Q: What are the starting sequences?

A: The target is a tail protein from Alphaproteobacteria, possibly a single domain of it: MREQSNSLKIVSAVAPGAYTADVAPVTIDRQGFSSVTFAVHVGAGGITFNGTNKIEFVLEESYDGEDWTDVLAKDVVGLDLTDDDGIVLALKTAHANPTVTKFGYIGDARYVRLTTDFSGTHGTATPLSAVAIFGRPAQAPVT

The binder is an antibody Fv, with VH and VL each numbered sequentially: VH: QVQLQQSGPELVRPGVSVKISCKGSGYTFADYDMHWVKQSHAESLEWIGVIIPKISKANYNQKFKDKATMTVDISSSTAYLELARLTSEDSAIYYCARRKSARSGFAYWGQGTLVTVSS VL: DIVMTQTPKFLLVSAGDKVTITCKASQSVSKFLTWYQQKPGQSPKLLIYYASNRYTGVPDRFTGSGYGTDFTFTISTVQAEDLAVYFCQQHYNKPFTFGGGTKVEIK

Structure prediction before any mutation:
Amino acid sequence: MREQSNSLKIVSAVAPGAYTADVAPVTIDRQGFSSVTFAVHVGAGGITFNGTNKIEFVLEESYDGEDWTDVLAKDVVGLDLTDDDGIVLALKTAHANPTVTKFGYIGDARYVRLTTDFSGTHGTATPLSAVAIFGRPAQAPVT
Amino acid sequence: QVQLQQSGPELVRPGVSVKISCKGSGYTFADYDMHWVKQSHAESLEWIGVIIPKISKANYNQKFKDKATMTVDISSSTAYLELARLTSEDSAIYYCARRKSARSGFAYWGQGTLVTVSS
Amino acid sequence: DIVMTQTPKFLLVSAGDKVTITCKASQSVSKFLTWYQQKPGQSPKLLIYYASNRYTGVPDRFTGSGYGTDFTFTISTVQAEDLAVYFCQQHYNKPFTFGGGTKVEIK
Repeated sequence: MREQSNSLKIVSAVAPGAYTADVAPVTIDRQGFSSVTFAVHVGAGGITFNGTNKIEFVLEESYDGEDWTDVLAKDVVGLDLTDDDGIVLALKTAHANPTVTKFGYIGDARYVRLTTDFSGTHGTATPLSAVAIFGRPAQAPVT
Repeated sequence: QVQLQQSGPELVRPGVSVKISCKGSGYTFADYDMHWVKQSHAESLEWIGVIIPKISKANYNQKFKDKATMTVDISSSTAYLELARLTSEDSAIYYCARRKSARSGFAYWGQGTLVTVSS
Repeated sequence: DIVMTQTPKFLLVSAGDKVTITCKASQSVSKFLTWYQQKPGQSPKLLIYYASNRYTGVPDRFTGSGYGTDFTFTISTVQAEDLAVYFCQQHYNKPFTFGGGTKVEIK
């Protein structure tokens, strides 16, 4: 099969930009889809990250779109997570080159969002963005 | 930058009601919950509750459910706290506050509104 | 309600001293523990969130640690401007609750 573009839905999860502080999160409604994949693109630049001056990307879930909790490790695929703190990517060591990080959400909540948690001092902006990618709908027309 | 600007001090008689305002700026008001905190003295902070602007739904600390009413007006980016049937025990500083994220307590605080209930 | 027991209630220290404040929760709050500083006549200021994460602009001398029920806040080398009341707060379960505060004075 050569065609995939028409079977995917792609939305912004984190608006592209260079940031020194938390980005306002985008609520992703996965109604009608059994899974969603995230791609996080972090550019070169920013500060020298360490255990104090860091950016943590946190995947959160909500059943009502208002009350949010950290996603459990069992509900994330494509990463070797051991903690239930929702952290899917952490910039806490040197980051010399652009990176793309991919992972999937397979939990039951209708709403998910990818938040950015800046802690410590960020004097130089970090280029970053993320998209959410939905596969085929959980149900298709029967005929 | 995020700012929370509260209404000025209130000096009131027992038995009346007071309504405190908190105007949020520097962010999209509807995207973040608003919290209220009472400070009776330097070492006494109490969480009153939270209001979710998009659905106008409030969750109250049970201690305050018969005293406090929280509302919002999204069009003016303003949250309100109404305190009913005031007594001397209601004399305190009242703060509006907003979290940084679900992983934090309150990163942004209003300047506080002093309510004094005269005897 | 989760009771936050904060100790000590009062510290009188000299500039340059190490300050250690503890909070104990009556049940686990995981890492959902925040430390505030409140200077006289000011609103509380967030210093540490998620037990150990330093808020933007907070000096390196302020640190936090802990998990579950036992949490520690430290000022490594106290300065005159650190005169304040310090609070812990849990936001794991509603109602959110605060510790009783620690007044730090510099002699």

Q: Where does the Fv sit?

A: It covers a largely acidic surface of strands and loops. In CDR-H3, VH Lys100 forms salt bridges with target Asp22 and Asp117, and VH Arg103 with Glu56 and Asp117. VH Ile52 rests against target Glu66, VL Tyr49 hydrogen-bonds to Asp117 and the Phe118 backbone, and CDR-L2 meets the Gly120 backbone. All structures and outcomes here come from a prediction model, and real binding may differ.

Q: What does VL Lys94Ala do?

A: It is predicted to impair binding. The CDR-L3 lysine only grazes target Asp67, and alanine makes no lasting contact. The positive charge may be useful near that acid even without a salt bridge.

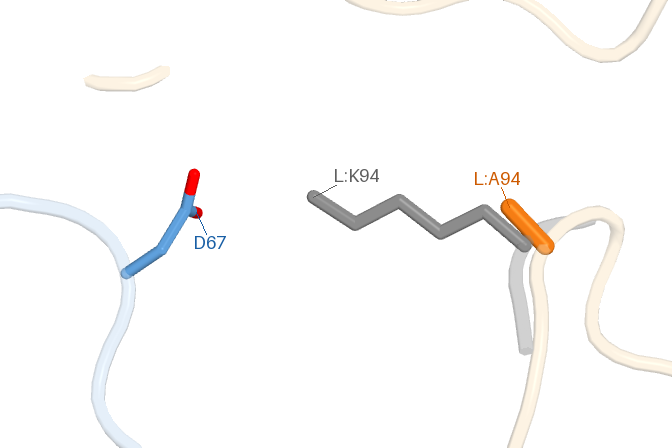
VL Lys94Ala beside target Asp67, with the old side chain gray, the new one orange and target residues blue. The close-ups each come from a single predicted structure, whose polar contacts are dashed; a bond that most other predictions lack is treated as absent in the text.

Q: And VL Phe32Ser/Thr56Val?

A: Predicted binding stays about the same, so neither substitution is kept. Serine in CDR-L1 loses the ring's faint contact with target Asp70. In CDR-L2, valine gives up threonine's hydrogen bond to the Gly120 backbone and leans against target Phe118, perhaps an even trade.

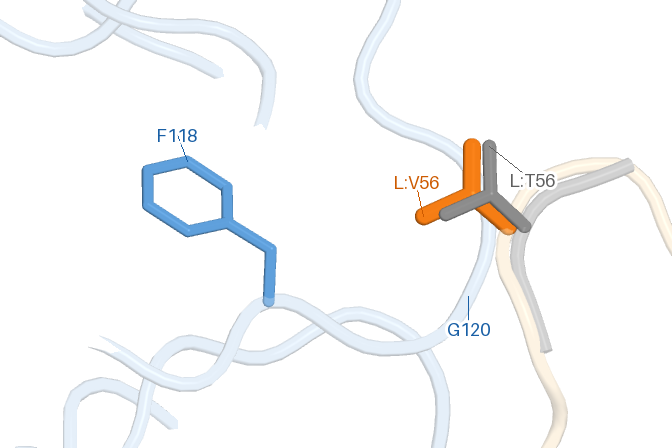
VL Thr56Val with target Phe118 and Gly120.

Q: How does VL Tyr49His/Asn53Ser fare?

A: The pair is predicted to impair binding severely, and the Fv has no reliable placement. Tyr49, a framework residue, lies against target Asp117 and hydrogen-bonds there, while Asn53 in CDR-L2 skims Lys54, Glu56, Asp117 and Ser119. Histidine may be too short to replace tyrosine, though this design cannot separate the two substitutions.

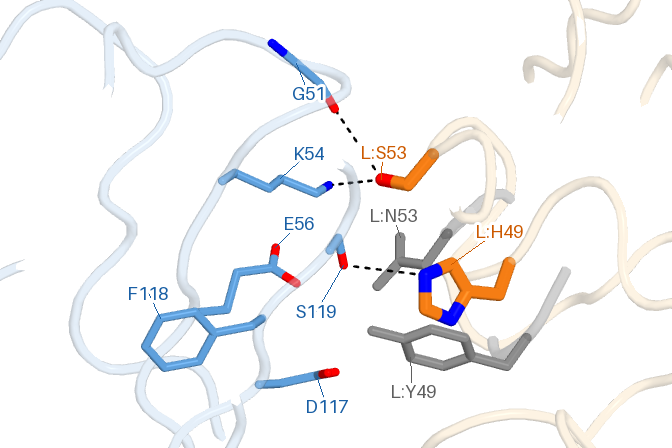
VL Tyr49His/Asn53Ser with target Lys54, Glu56, Asp117, Phe118 and Ser119.

Q: What about VH Asp33Glu?

A: No real change in binding is predicted, and the starting design remains the running best. Either acid at this CDR-H1 position only brushes target Glu66. VL Asn53 gains a hydrogen bond to Asp117, with no evident benefit.

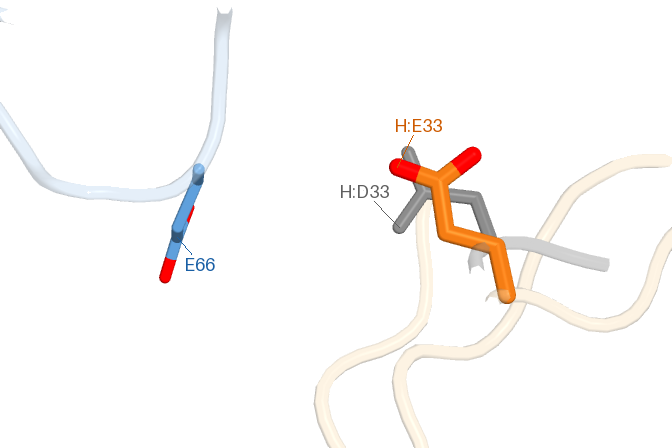
VH Asp33Glu near target Glu66.

Q: What happens with VH Ile55Lys/VL Tyr50Val?

A: This design is predicted to impair binding. In CDR-H2, lysine turns a marginal contact with target Glu66 into close packing and a salt bridge. In CDR-L2, valine loses tyrosine's light contacts with Asp70 and Asp85. Either substitution could be responsible, so a new salt bridge is no guarantee of a better design.

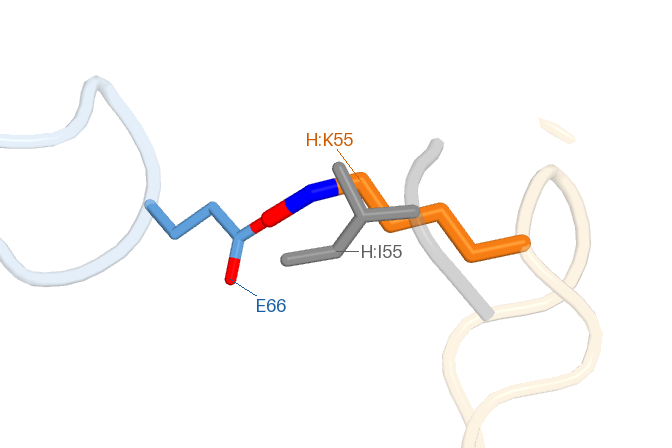
VH Ile55Lys with target Glu66.

Q: And VH Ala102Asp/VL Lys94Pro?

A: A large loss of binding is predicted, with the Fv's position left uncertain. Ala102 in CDR-H3 just reaches target Glu60 and Trp68. Aspartate may sit badly there, but proline also removes the lysine near Asp67 and could distort CDR-L3.

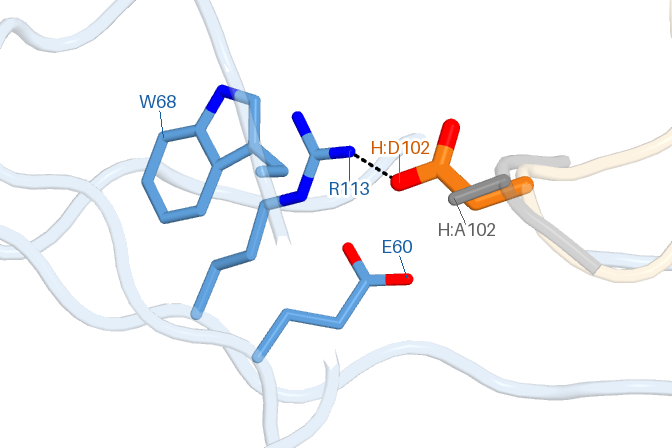
VH Ala102Asp with target Glu60, Trp68 and Arg113.

Q: What does VL Arg54Phe do?

A: It is predicted to improve binding and becomes the running best. The backbone hydrogen bond from this CDR-L2 position to target Gly120 survives, as it needs no particular side chain. The ring also settles against target Thr52, plausibly covering nonpolar surface that arginine leaves unused.

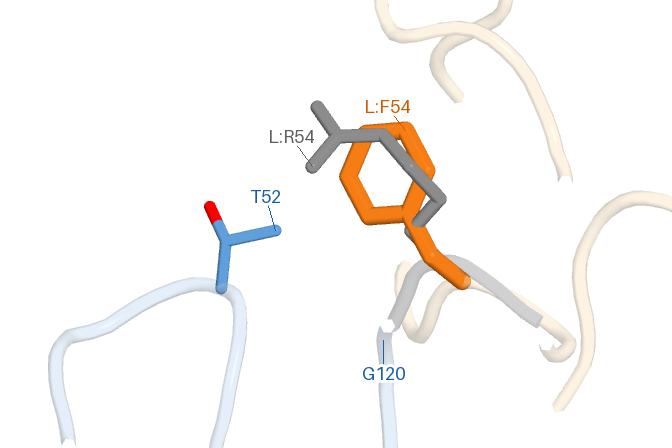
VL Arg54Phe with target Thr52 and Gly120.

Q: With Phe54 in place, how does VL Phe32Leu compare?

A: Binding is predicted to be essentially unchanged, so Phe32 stays. Leucine loses the glancing contact with target Asp70, as serine does, which suggests that this contact contributes little.

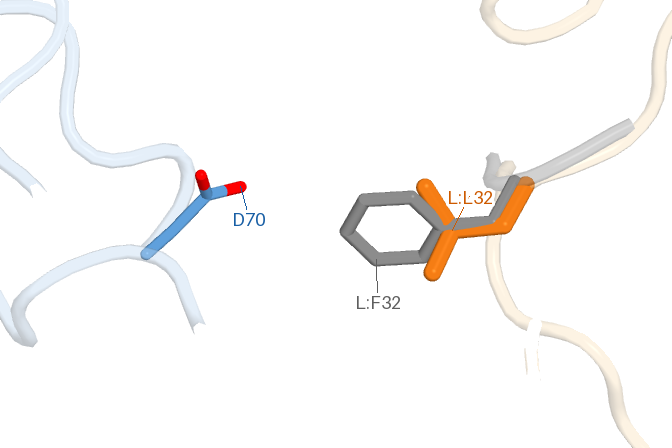
VL Phe32Leu near target Asp70.

Q: What about VL Tyr49Trp?

A: Tryptophan is predicted to impair binding sharply, and no dependable arrangement of the complex emerges. In the running best, tyrosine lies against target Asp117 and hydrogen-bonds to Asp117, Ser119 and the Phe118 backbone. Tryptophan is aromatic too, but it is bulkier and lacks the hydroxyl, so it probably cannot reproduce that fit.

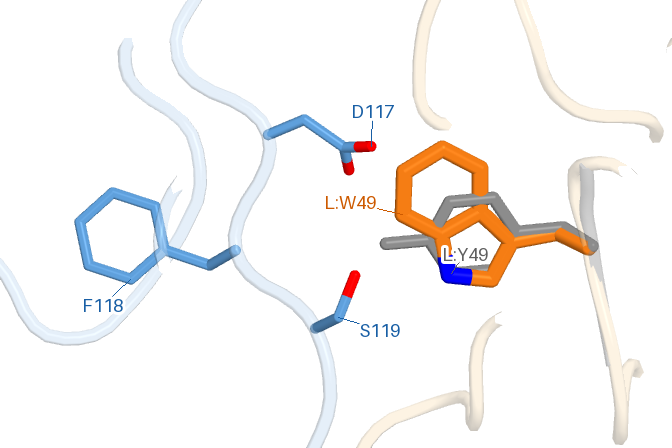
VL Tyr49Trp laid onto the earlier design's pose, with target Asp117, Phe118 and Ser119.

Q: And VL Tyr49Asn?

A: This is also predicted to impair binding greatly. Asparagine can form hydrogen bonds, but it is short and scarcely reaches target Asp117. The heavy chain's contacts shift too: VH Ile52 leaves Glu66, VH Ser101 meets Asp22, and VH Arg103 trades Glu56 and Val58 for Glu60 and the Trp68 backbone. Tyrosine may therefore help position the whole Fv.

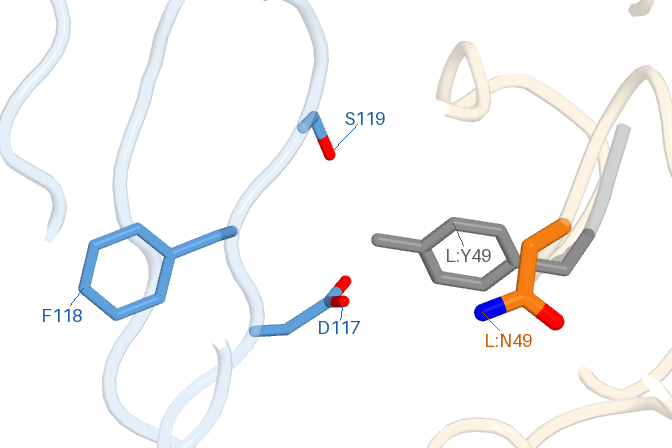
VL Tyr49Asn with target Asp117, Phe118 and Ser119.

Q: How does VH Ile52Val fare?

A: Predicted binding holds level, and the running best keeps isoleucine. Both branched side chains rest against target Glu66 from CDR-H2, so the extra carbon seems dispensable.

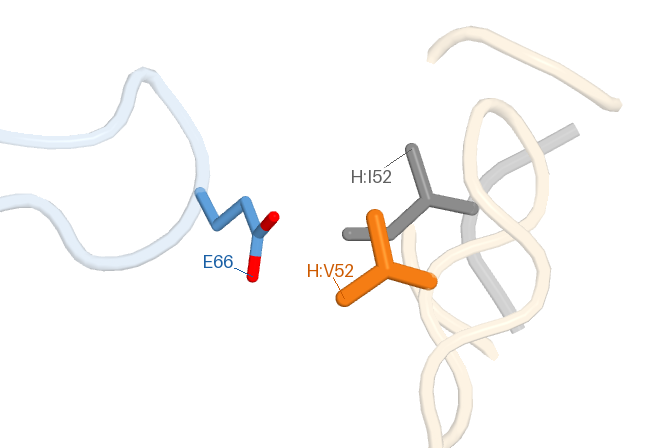
VH Ile52Val with target Glu66.

Q: What happens with VH Lys100Asn?

A: It is predicted to impair binding heavily. Asparagine still lies against target Asp22, but the salt bridges to Asp22 and Asp117 and the hydrogen bond to the Phe118 backbone are gone. Lysine's length and positive charge appear to be what tie these acids to CDR-H3.

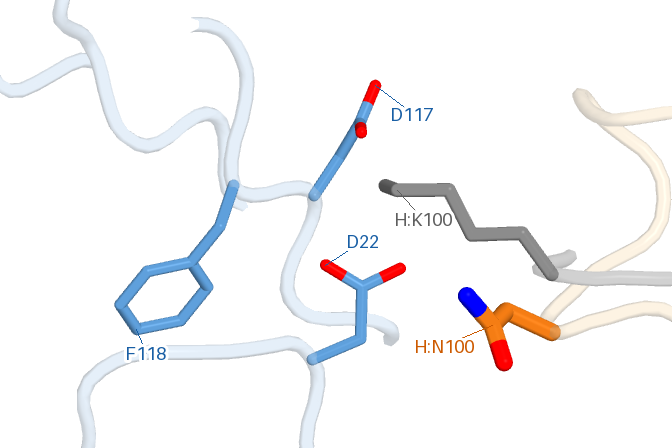
VH Lys100Asn with target Asp22, Asp117 and Phe118.

Q: And VH Tyr32Arg/VL Thr56Asp?

A: Together they are predicted to impair binding badly, leaving no trustworthy docking position. In the running best, VH Tyr32 in CDR-H1 grazes target Ala24 and Pro25, and VL Thr56 grazes Gly120. Both become charged with no obvious partner, but such slight contacts do not explain so large a loss.

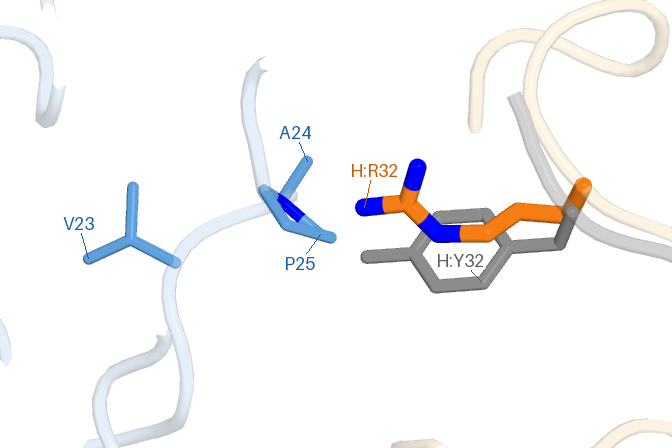
VH Tyr32Arg laid onto the earlier design's pose, with target Val23, Ala24 and Pro25.

Q: What does VH Ile55Leu/Ala102Glu do?

A: The pair is predicted to improve binding, and both substitutions join the running best. Leucine fits against target Glu66, which isoleucine only skims. Where alanine hardly reaches, glutamate lies along Glu60 and Trp68 and forms a salt bridge with target Arg113. Neighbouring VH Arg103 gains a salt bridge to Asp70 and a hydrogen bond to the Asp85 backbone.

Glutamate's length may let it reach a basic residue on this acidic surface. Neither substitution is tested alone, however, so the credit is shared, and the earlier aspartate design, which also carries VL Lys94Pro, is no clean comparison.

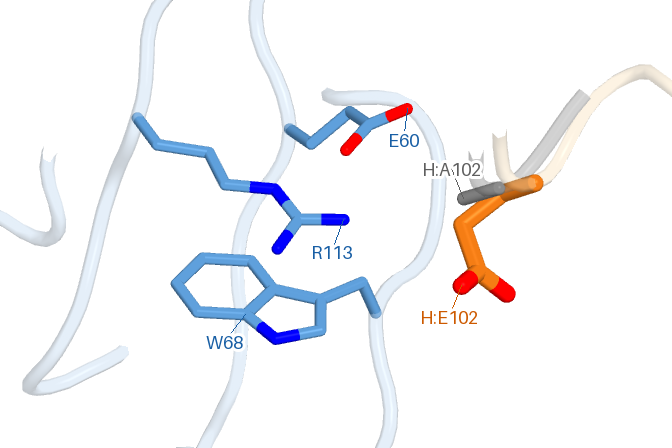
VH Ala102Glu with target Glu60, Trp68 and Arg113.

Q: What about VL Thr56Asn?

A: Asparagine is predicted to improve binding and is carried into the running best. Threonine lightly touches target Gly120 and Thr121, and asparagine extends that contact to His122. A neutral amide may suit this loop, but the contacts are too faint to account clearly for the gain.

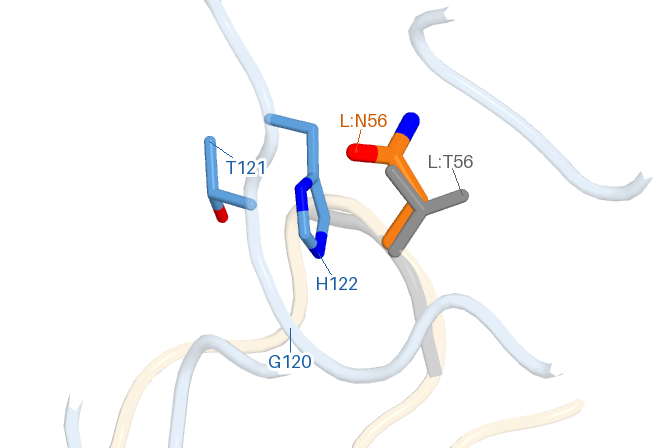
VL Thr56Asn with target Gly120, Thr121 and His122.

Q: How does VL Tyr49Gly fare on that background?

A: A steep drop in binding is predicted, and the Fv cannot be placed with confidence. Glycine has no side chain to pack against target Asp117 or to replace tyrosine's hydrogen bonds along that strand, so it probably leaves a gap.

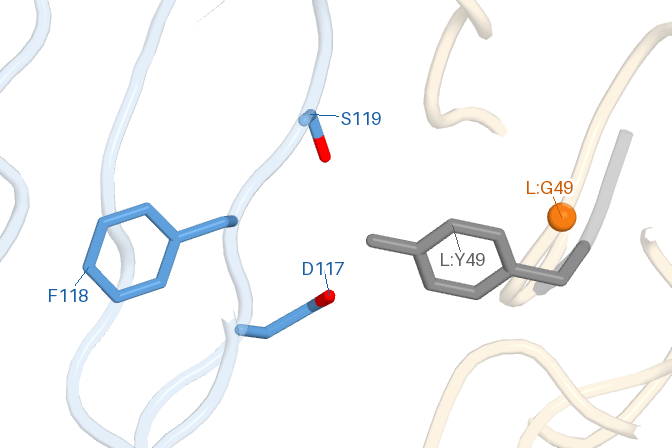
VL Tyr49Gly with target Asp117, Phe118 and Ser119.

Q: And VL Tyr49Met?

A: Methionine is predicted to impair binding severely. It rests against target Ser119, and VL Asn53 gains a hydrogen bond to Glu56, but tyrosine's hydrogen bonds and its packing against Asp117 disappear. Across the replacements here, neither bulk nor polarity alone seems sufficient. The site apparently needs a ring holding a hydroxyl at the proper distance.

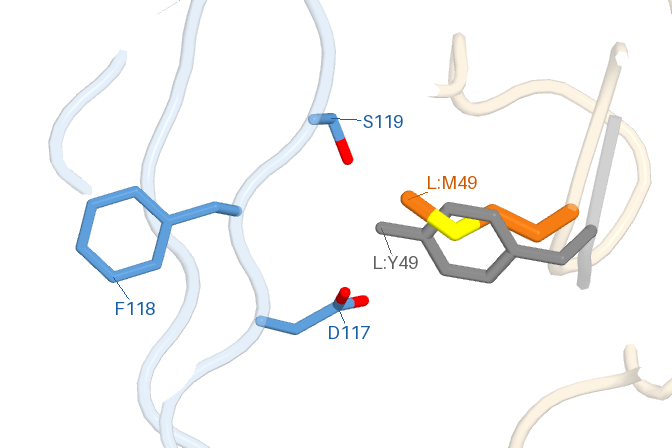
VL Tyr49Met with target Asp117, Phe118 and Ser119.

Q: Which design is best overall?

A: It carries VH Ile55Leu/Ala102Glu and VL Arg54Phe/Thr56Asn. It is predicted to improve binding greatly over the start, and its interface is modelled with confidence.

Its sequence is: VH: QVQLQQSGPELVRPGVSVKISCKGSGYTFADYDMHWVKQSHAESLEWIGVIIPKLSKANYNQKFKDKATMTVDISSSTAYLELARLTSEDSAIYYCARRKSERSGFAYWGQGTLVTVSS VL: DIVMTQTPKFLLVSAGDKVTITCKASQSVSKFLTWYQQKPGQSPKLLIYYASNFYNGVPDRFTGSGYGTDFTFTISTVQAEDLAVYFCQQHYNKPFTFGGGTKVEIK

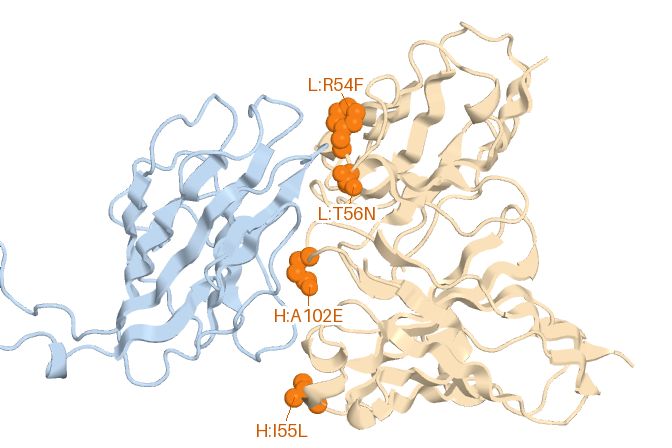
The whole final complex, with the target pale blue, the binder pale orange and side chains that differ from the start as orange spheres.

Q: What does this target want from a binder?

A: The predictions favor an interface centred on the target strand from Asp117 to Ser119. VL 49 needs tyrosine to pack and hydrogen-bond there, and VH 100 needs a long positive side chain, here lysine, linking Asp22, Asp117 and the Phe118 backbone.

Around that core, they favor phenylalanine at VL 54 against target Thr52 and asparagine at VL 56 beside the Gly120 to His122 loop. Glutamate at VH 102, facing Arg113, is favored together with leucine at VH 55, against Glu66. In the final model, VH Arg103 pairs with target Asp70, VH Lys57 pairs with Glu66, VL Asn53 hydrogen-bonds to Lys54 and Ser119, and the VL Gly57 backbone bonds to Thr121, though no design tests these alone.

VL 32, VH 33 and VH 52 appear to tolerate modest changes. The predictions argue against replacing VL Tyr49, neutralizing VH Lys100, or assuming that a lightly contacting residue such as VL Lys94 is expendable.